# Minibinder mutations against Corallococcus elongation factor Tu

Target, elongation factor Tu from Corallococcus: MRERLLIRAVVRLLTPEEGGSHGPMGKEFRPNWNIGSRADDGQMALDGGFVTLDDAGPLVPGQEKEAVIEPLLSEPWLHVAQGMEIPMHAGARVIGSARVLEIVWD

Starting minibinder: MDLEELKEDIEKIIEDFVESVKNDPYVAEDPESLMKIKFNMAKRLLKLYGLDPSEFAPEIDRMFEDALENI

In silico complex, binder last:
Amino acid sequence: MRERLLIRAVVRLLTPEEGGSHGPMGKEFRPNWNIGSRADDGQMALDGGFVTLDDAGPLVPGQEKEAVIEPLLSEPWLHVAQGMEIPMHAGARVIGSARVLEIVWD
Amino acid sequence: MDLEELKEDIEKIIEDFVESVKNDPYVAEDPESLMKIKFNMAKRLLKLYGLDPSEFAPEIDRMFEDALENI
């Protein structure tokens, strides 16, 4: 009985030296993702995906943790598969990435 | 019927935007950039439903502005 797409992944925050943000993320946060969507003018478009870390957090710069990503809208994510690495954004700024471990239909 | 599902998805996008502004310190630094991203997402959703985003852009913009006023 499947209703929605969930993605298990390893999520990493960039360090400040890598151009990332300075602060930690909590157990739950709402980044945007570069999964290949395009705006009408052909520029990069981003898609929302809610993150819940498997543990209590925080996720600090340079750290990796397993998490679940819940796409805000599933349709744009249907091509996303195990082994893909997808950039994570705060606004237009890249702050991290995720490596997809498993696609789950809940 | 399809329009009701579209409205629900648009409202979901706007709710996600509001919650991000309220709770995400990276977003709080530049909420205008996030609004552009979510507005683009709403436009792409309209296209998925076969609608012209330019026709609905003013209404969507008002929905985002109304949501911000209620934070």

Every structure and binding outcome described here is a computational prediction, not a measurement.

## Y26W + L48M

In the starting design, the first incumbent, binder Tyr26 on helix 2 hydrogen-bonds to the backbone of target Gly23, and Leu48 on helix 3 rests against target Glu75. Think of Y26W + L48M as neutral for predicted binding; the incumbent stays. Trp26 lies against target His22 and Met48 keeps the Glu75 contact, so ring packing may offset the lost hydrogen bond.

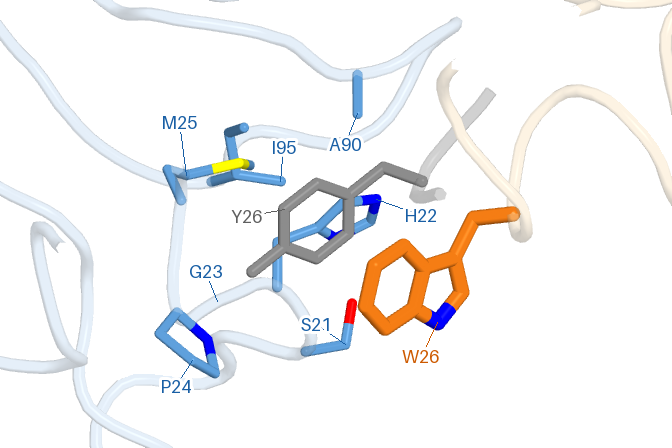
Y26W near target Ser21, His22 and Gly23, with the old side chain gray, the new one orange and target residues blue. Dashes in these pictures mark polar contacts in a single prediction; the text goes by what most predictions agree on, which may be fewer bonds.

## N23T + L34Q

Binder Asn23 on helix 1 has no lasting target contact, and Leu34 on helix 3 only grazes target Asn32. In the prediction, N23T + L34Q renders the binder far stickier, and this mutant becomes the incumbent. Gln34 hydrogen-bonds to Asn32, while Thr23 stays out of the interface. Binder Asp24 now touches and hydrogen-bonds to target His22, and binder Val27 meets target Ala90. A polar partner probably suits the Asn32 amide better than leucine does, though Thr23 could help indirectly.

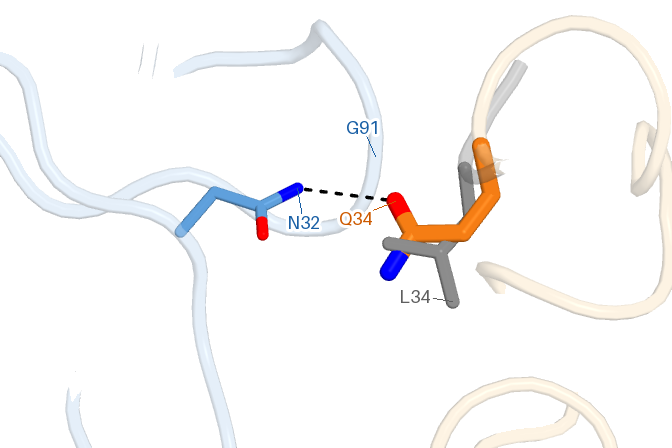
L34Q beside target Asn32 and Gly91.

## E19Q + R44W

Binder Glu19 on helix 1 leans on target Arg30. On helix 3, binder Arg44 touches target Ala45, hydrogen-bonds to the Leu46 backbone and forms a salt bridge with Asp47. The model says E19Q + R44W weakens the interface, so both are dropped. Gln19 keeps its contact, but Trp44 lies against target Glu75 and Pro76 instead. Losing the arginine's charge pairing and hydrogen bond is the likely cost.

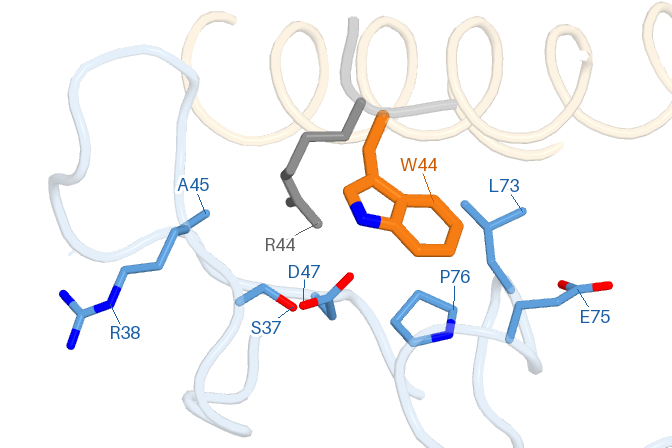
R44W among target Ala45, Asp47, Glu75 and Pro76.

## D9E + I13M

On binder helix 1, Asp9 touches target Leu73, and Ile13 sits against target Leu72 and Leu73. The D9E + I13M mutant shows reduced predicted binding and is set aside. Met13 reaches both leucines, but Glu9 only brushes Leu73. The longer side chains may fit this hydrophobic patch less snugly.

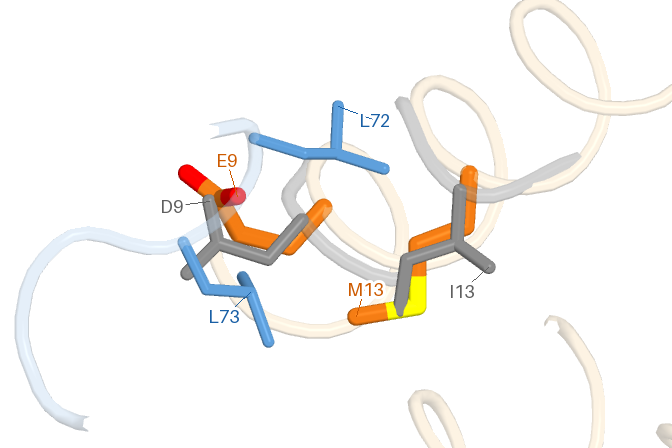
I13M and D9E at target Leu72 and Leu73.

## S20Y + Q34S

Binder Ser20 on helix 1 touches target Arg30, and binder Gln34 hydrogen-bonds to target Asn32. Think of S20Y + Q34S as a large downgrade to predicted binding; neither is kept. Tyr20 contacts target Arg30 and Pro31 and bonds to the His89 and Gly91 backbone, but Ser34 loses Asn32, and binder Met41 leaves target Leu72 and Leu73. Serine may be too short, and the tyrosine may wedge the surfaces apart.

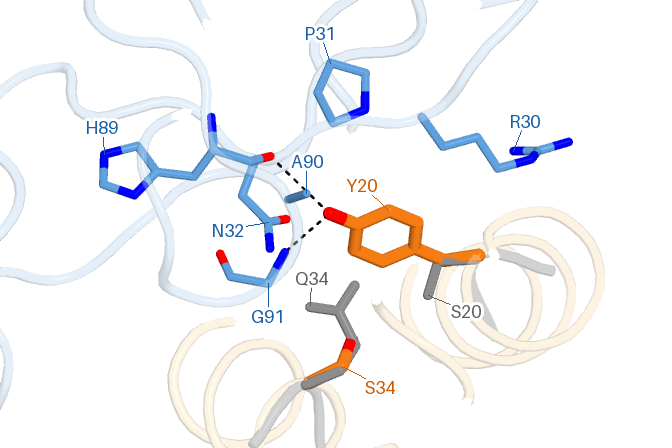
S20Y and Q34S with target Arg30, Pro31, Asn32, His89 and Gly91.

## K12H + K47D

Binder Lys12 on helix 1 lies along target Leu72 and hydrogen-bonds to its backbone, while Lys47 on helix 3 forms a salt bridge with target Asp40. As modelled, K12H + K47D leaves the binder about as sticky as before, and the incumbent stands. His12 still touches Leu72, and Asp47 of the binder finds no partner. Both lost polar interactions appear dispensable.

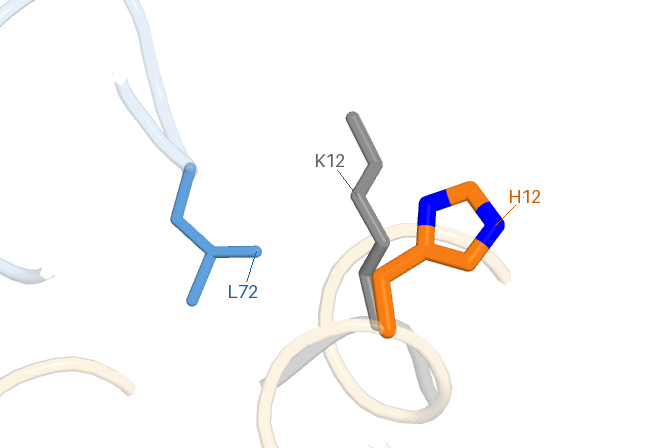
K12H next to target Leu72.

## K38Y + M41V

On binder helix 3, Lys38 hydrogen-bonds to target Asn32, and Met41 nestles against target Leu72 and Leu73. The model says K38Y + M41V greatly weakens the interface, and the pair is discarded. Tyr38 contacts Leu72 in place of Asn32, and Val41 reaches only Leu73. The missing hydrogen bond and valine's shorter reach could both contribute.

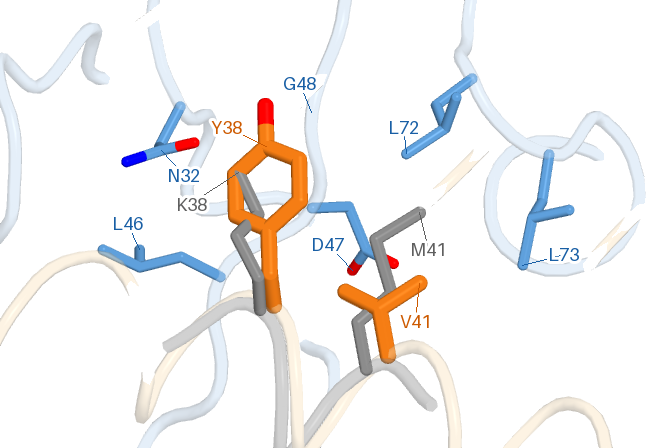
M41V and K38Y near target Asn32, Leu72 and Leu73.

## S20R + D24T

Binder Ser20 sits against target Arg30, and Asp24, in a binder loop, touches and hydrogen-bonds to target His22. The S20R + D24T mutant shows sharply reduced predicted binding and is not kept. Arg20 bonds to the backbone of target Arg30 and Pro31, but Thr24 releases His22, and binder Tyr26 loses its bond to target Gly23. The new bonds apparently cannot make up for a looser hold on that target loop.

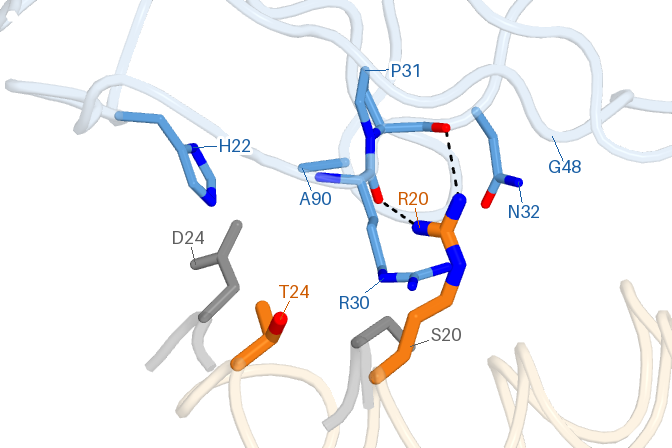
S20R and D24T with target His22, Arg30 and Pro31.

## S20K + D24L

Binder Ser20 and Asp24 again start out against target Arg30 and His22, respectively. Think of S20K + D24L as a severe downgrade to predicted binding; the incumbent stays. The mutant cannot be placed reliably on the target, so its contacts are unknown. Leucine cannot replace aspartate's side-chain hydrogen bond, and lysine needs more room than serine, but these explanations are conjecture.

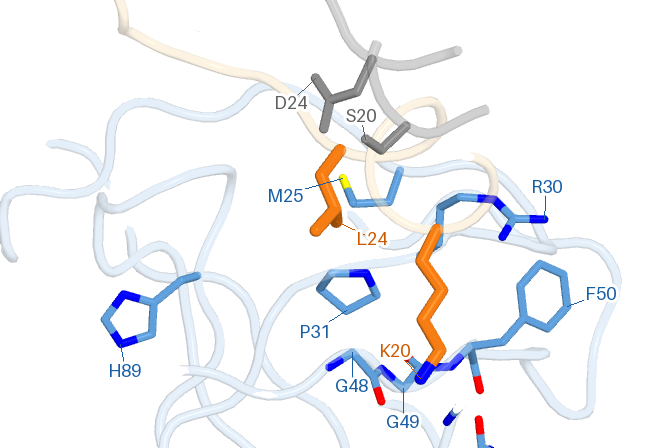
S20K and D24L laid onto the incumbent's pose, near target Met25, Arg30 and Pro31.

## K12W + E29W

Binder Lys12 touches target Leu72 and bonds to its backbone, while Glu29 on helix 2 skims target Arg93. In the prediction, K12W + E29W makes the binder far less sticky, and both are dropped. Trp12 stays on Leu72, and Trp29 makes no stable contact. Binder Asp24 and Tyr26 lose their hydrogen bonds to target His22 and Gly23, suggesting that the added bulk shifts the binder.

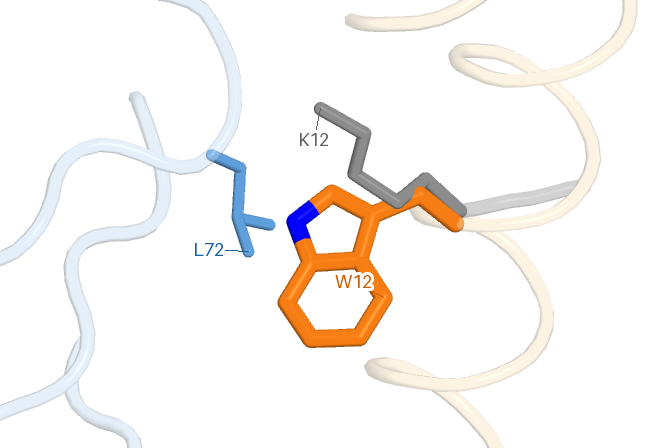
K12W beside target Leu72.

## S20W + K38F

Binder Ser20 contacts target Arg30, and binder Lys38 donates a hydrogen bond to target Asn32. The model says S20W + K38F weakens the interface greatly, so the incumbent holds. Trp20 bonds to the Arg30 backbone and spreads over target Arg30, Pro31 and Ala90, while binder Val27 loses Ala90. Phe38 hardly reaches Asn32. Crowding at position 20 and a missing donor at 38 are both plausible causes.

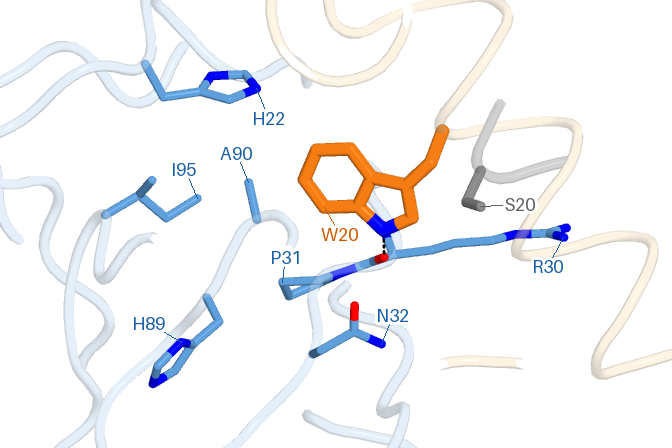
S20W among target Arg30, Pro31 and Ala90.

## Q34E + L48S

Binder Gln34 hydrogen-bonds to target Asn32, and binder Leu48 rests on target Glu75. The Q34E + L48S mutant shows improved predicted binding and becomes the incumbent, with N23T carried along. Glu34 keeps the Asn32 bond, Ser48 has no persistent contact, and binder Met41 regains an earlier contact with target Asp47. A carboxylate may accept the hydrogen bond better, or removing a greasy side chain beside an acid may help; the contacts do not settle which.

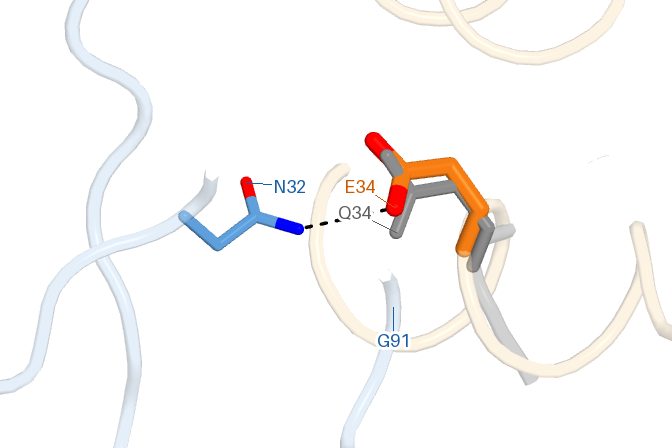
Q34E facing target Asn32 and Gly91.

## Y26D + M41F

Binder Tyr26 covers target Ser21, His22 and Gly23, bonding to the Gly23 backbone and, through its own backbone, to target Arg93. Binder Met41 touches target Asp47, Leu72 and Leu73. Think of Y26D + M41F as a major downgrade to predicted binding; neither is adopted. Asp26 forms a salt bridge with Arg93 but keeps only His22 of that loop, and Phe41 retains the leucines while binder Ile13 loses Leu73. Reduced loop coverage and a rigid ring at 41 may both hurt.

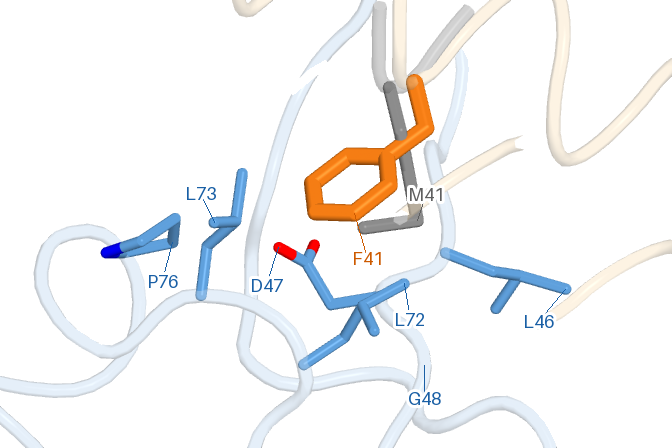
M41F near target Asp47, Leu72 and Leu73.

## D9L + E34Q

Binder Asp9 forms a salt bridge with target Arg2 and touches Leu73, while binder Glu34 bonds to target Asn32. As computed, D9L + E34Q renders the binder neither noticeably more nor less sticky, so the incumbent remains. Leu9 keeps Leu73, and Gln34 keeps the hydrogen bond. Neither negative charge seems essential, although opposing effects could cancel.

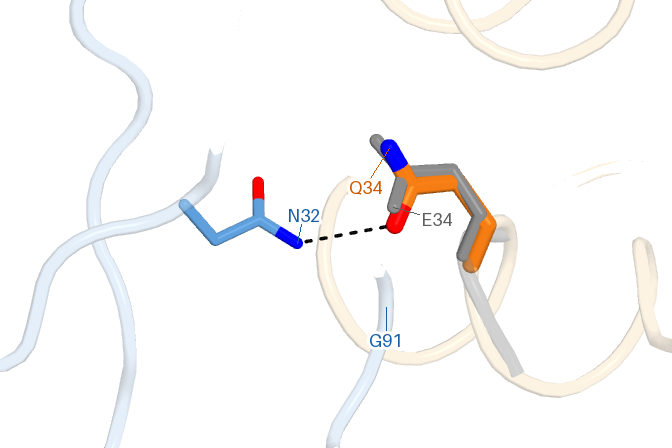
E34Q with target Asn32 and Gly91.

## E19H + Y26D

Binder Glu19 leans on target Arg30, and binder Tyr26 spans target Ser21 to Gly23. The model says E19H + Y26D weakens the interface, and the mutant is dropped. His19 keeps Arg30. Asp26 again touches target His22 and pairs with Arg93, while binder Asp24 and Val27 lose packing. The repeated pattern suggests that a salt bridge is a poor substitute for the aromatic ring.

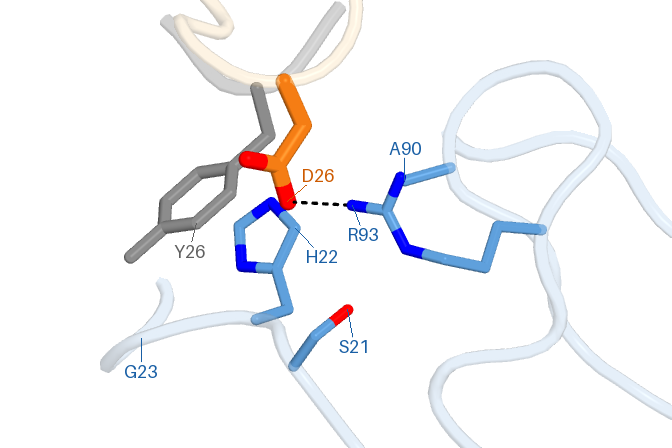
Y26D near target Ser21, His22, Gly23 and Arg93.

## K12I + V27Q

Binder Lys12 touches and hydrogen-bonds to target Leu72, and Val27 on helix 2 sits against target Ala90. The K12I + V27Q mutant shows reduced binding in the prediction and is not retained. Ile12 still touches Leu72, and Gln27 keeps Ala90 while bonding to the backbone of target Arg30 and Gly91. Binder Asp24, however, loses target His22, perhaps because the longer glutamine displaces the neighbouring loop.

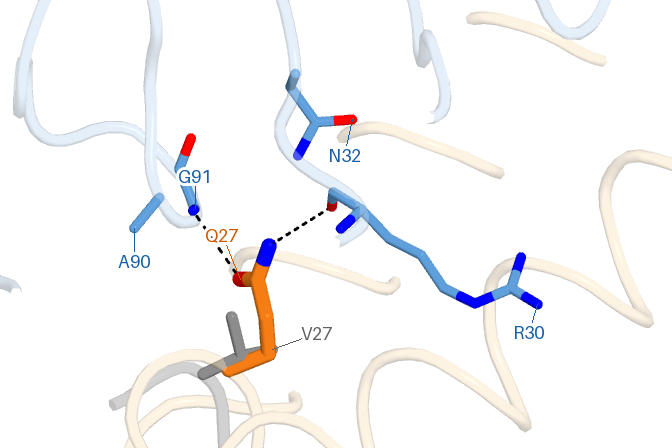
V27Q among target Arg30, Ala90 and Gly91.

## I37V + M41E

On binder helix 3, Ile37 contacts target Leu46, Gly91 and Ala92, and Met41 contacts target Asp47, Leu72 and Leu73. Think of I37V + M41E as neutral for modelled binding; the incumbent is unchanged. Val37 touches target Asn32, Leu46 and Ala92. Glu41 sits close to the like charge of Asp47 but bonds to the target Gly48 backbone, and binder Ser33 and Glu34 also gain bonds to target backbone. These may offset the repulsion and lost packing.

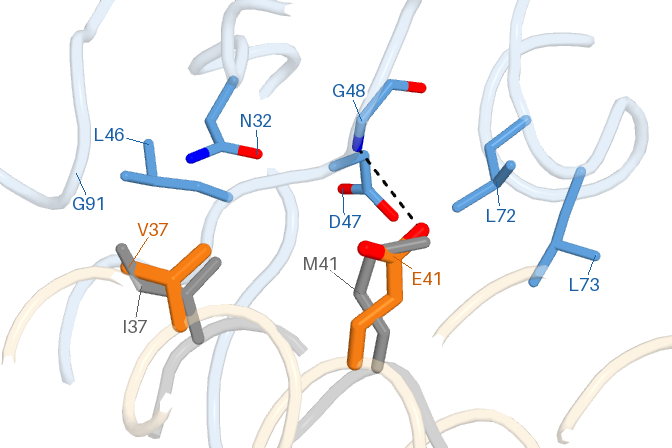
M41E and I37V with target Asn32, Leu46, Asp47 and Gly48.

## E19Q + N40H

Binder Glu19 rests on target Arg30, and Asn40 on helix 3 only brushes target Ala39 and Ala45. In the prediction, E19Q + N40H leaves the binder about equally sticky, and neither is carried forward. Gln19 keeps Arg30, and His40 has no regular partner. This tolerance suggests that R44W was the costly half of E19Q + R44W.

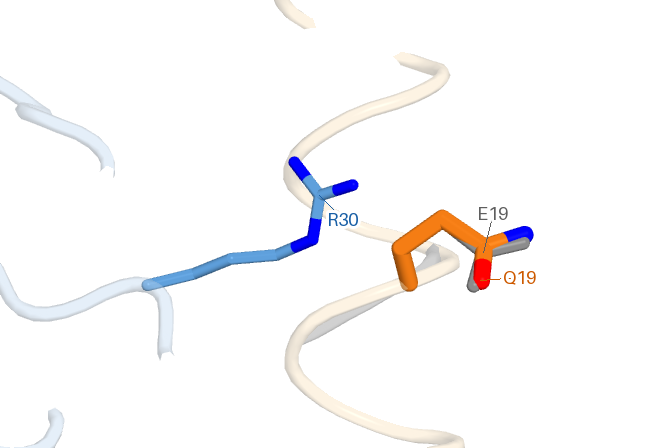
E19Q beside target Arg30.

## N23T + L34E + L48S

The best design overall carries these mutations relative to the start. It is predicted to bind far better than the starting design, with a confidently modelled interface.

Final sequence: MDLEELKEDIEKIIEDFVESVKTDPYVAEDPESEMKIKFNMAKRLLKSYGLDPSEFAPEIDRMFEDALENI

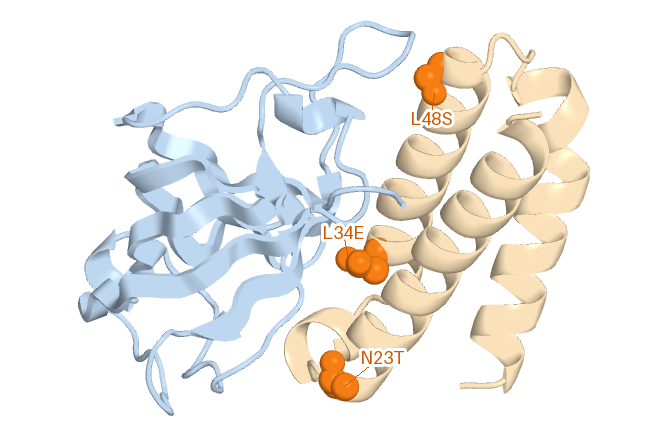
The final complex, with the target pale blue, the binder pale orange and the side chains that differ from the start as orange spheres.

Because mutations come in pairs, preferences at single positions are inferences. The predictions favor hydrophobic side chains over the target's leucines: binder Ile13, Met41 and Leu45 at the Leu72 and Leu73 patch, and binder Ile37 at Leu46. Around these they favor matched polar groups, with glutamate or glutamine at binder position 34 and lysine at 38 for target Asn32, Arg44 for target Asp47, and Asp16 for target Arg30. The target loop from Ser21 to Gly23 appears best held by binder Asp24 and an aromatic residue at 26, with a compact Val27 against target Ala90.

Binder positions 19, 40, 47 and 48 look more forgiving. The predictions favor keeping position 20 small, since every mutant with a larger residue there fares far worse. They also argue against aromatic replacements for binder Lys38 or Arg44, and against new contacts that come at the expense of Asp24's hold on target His22.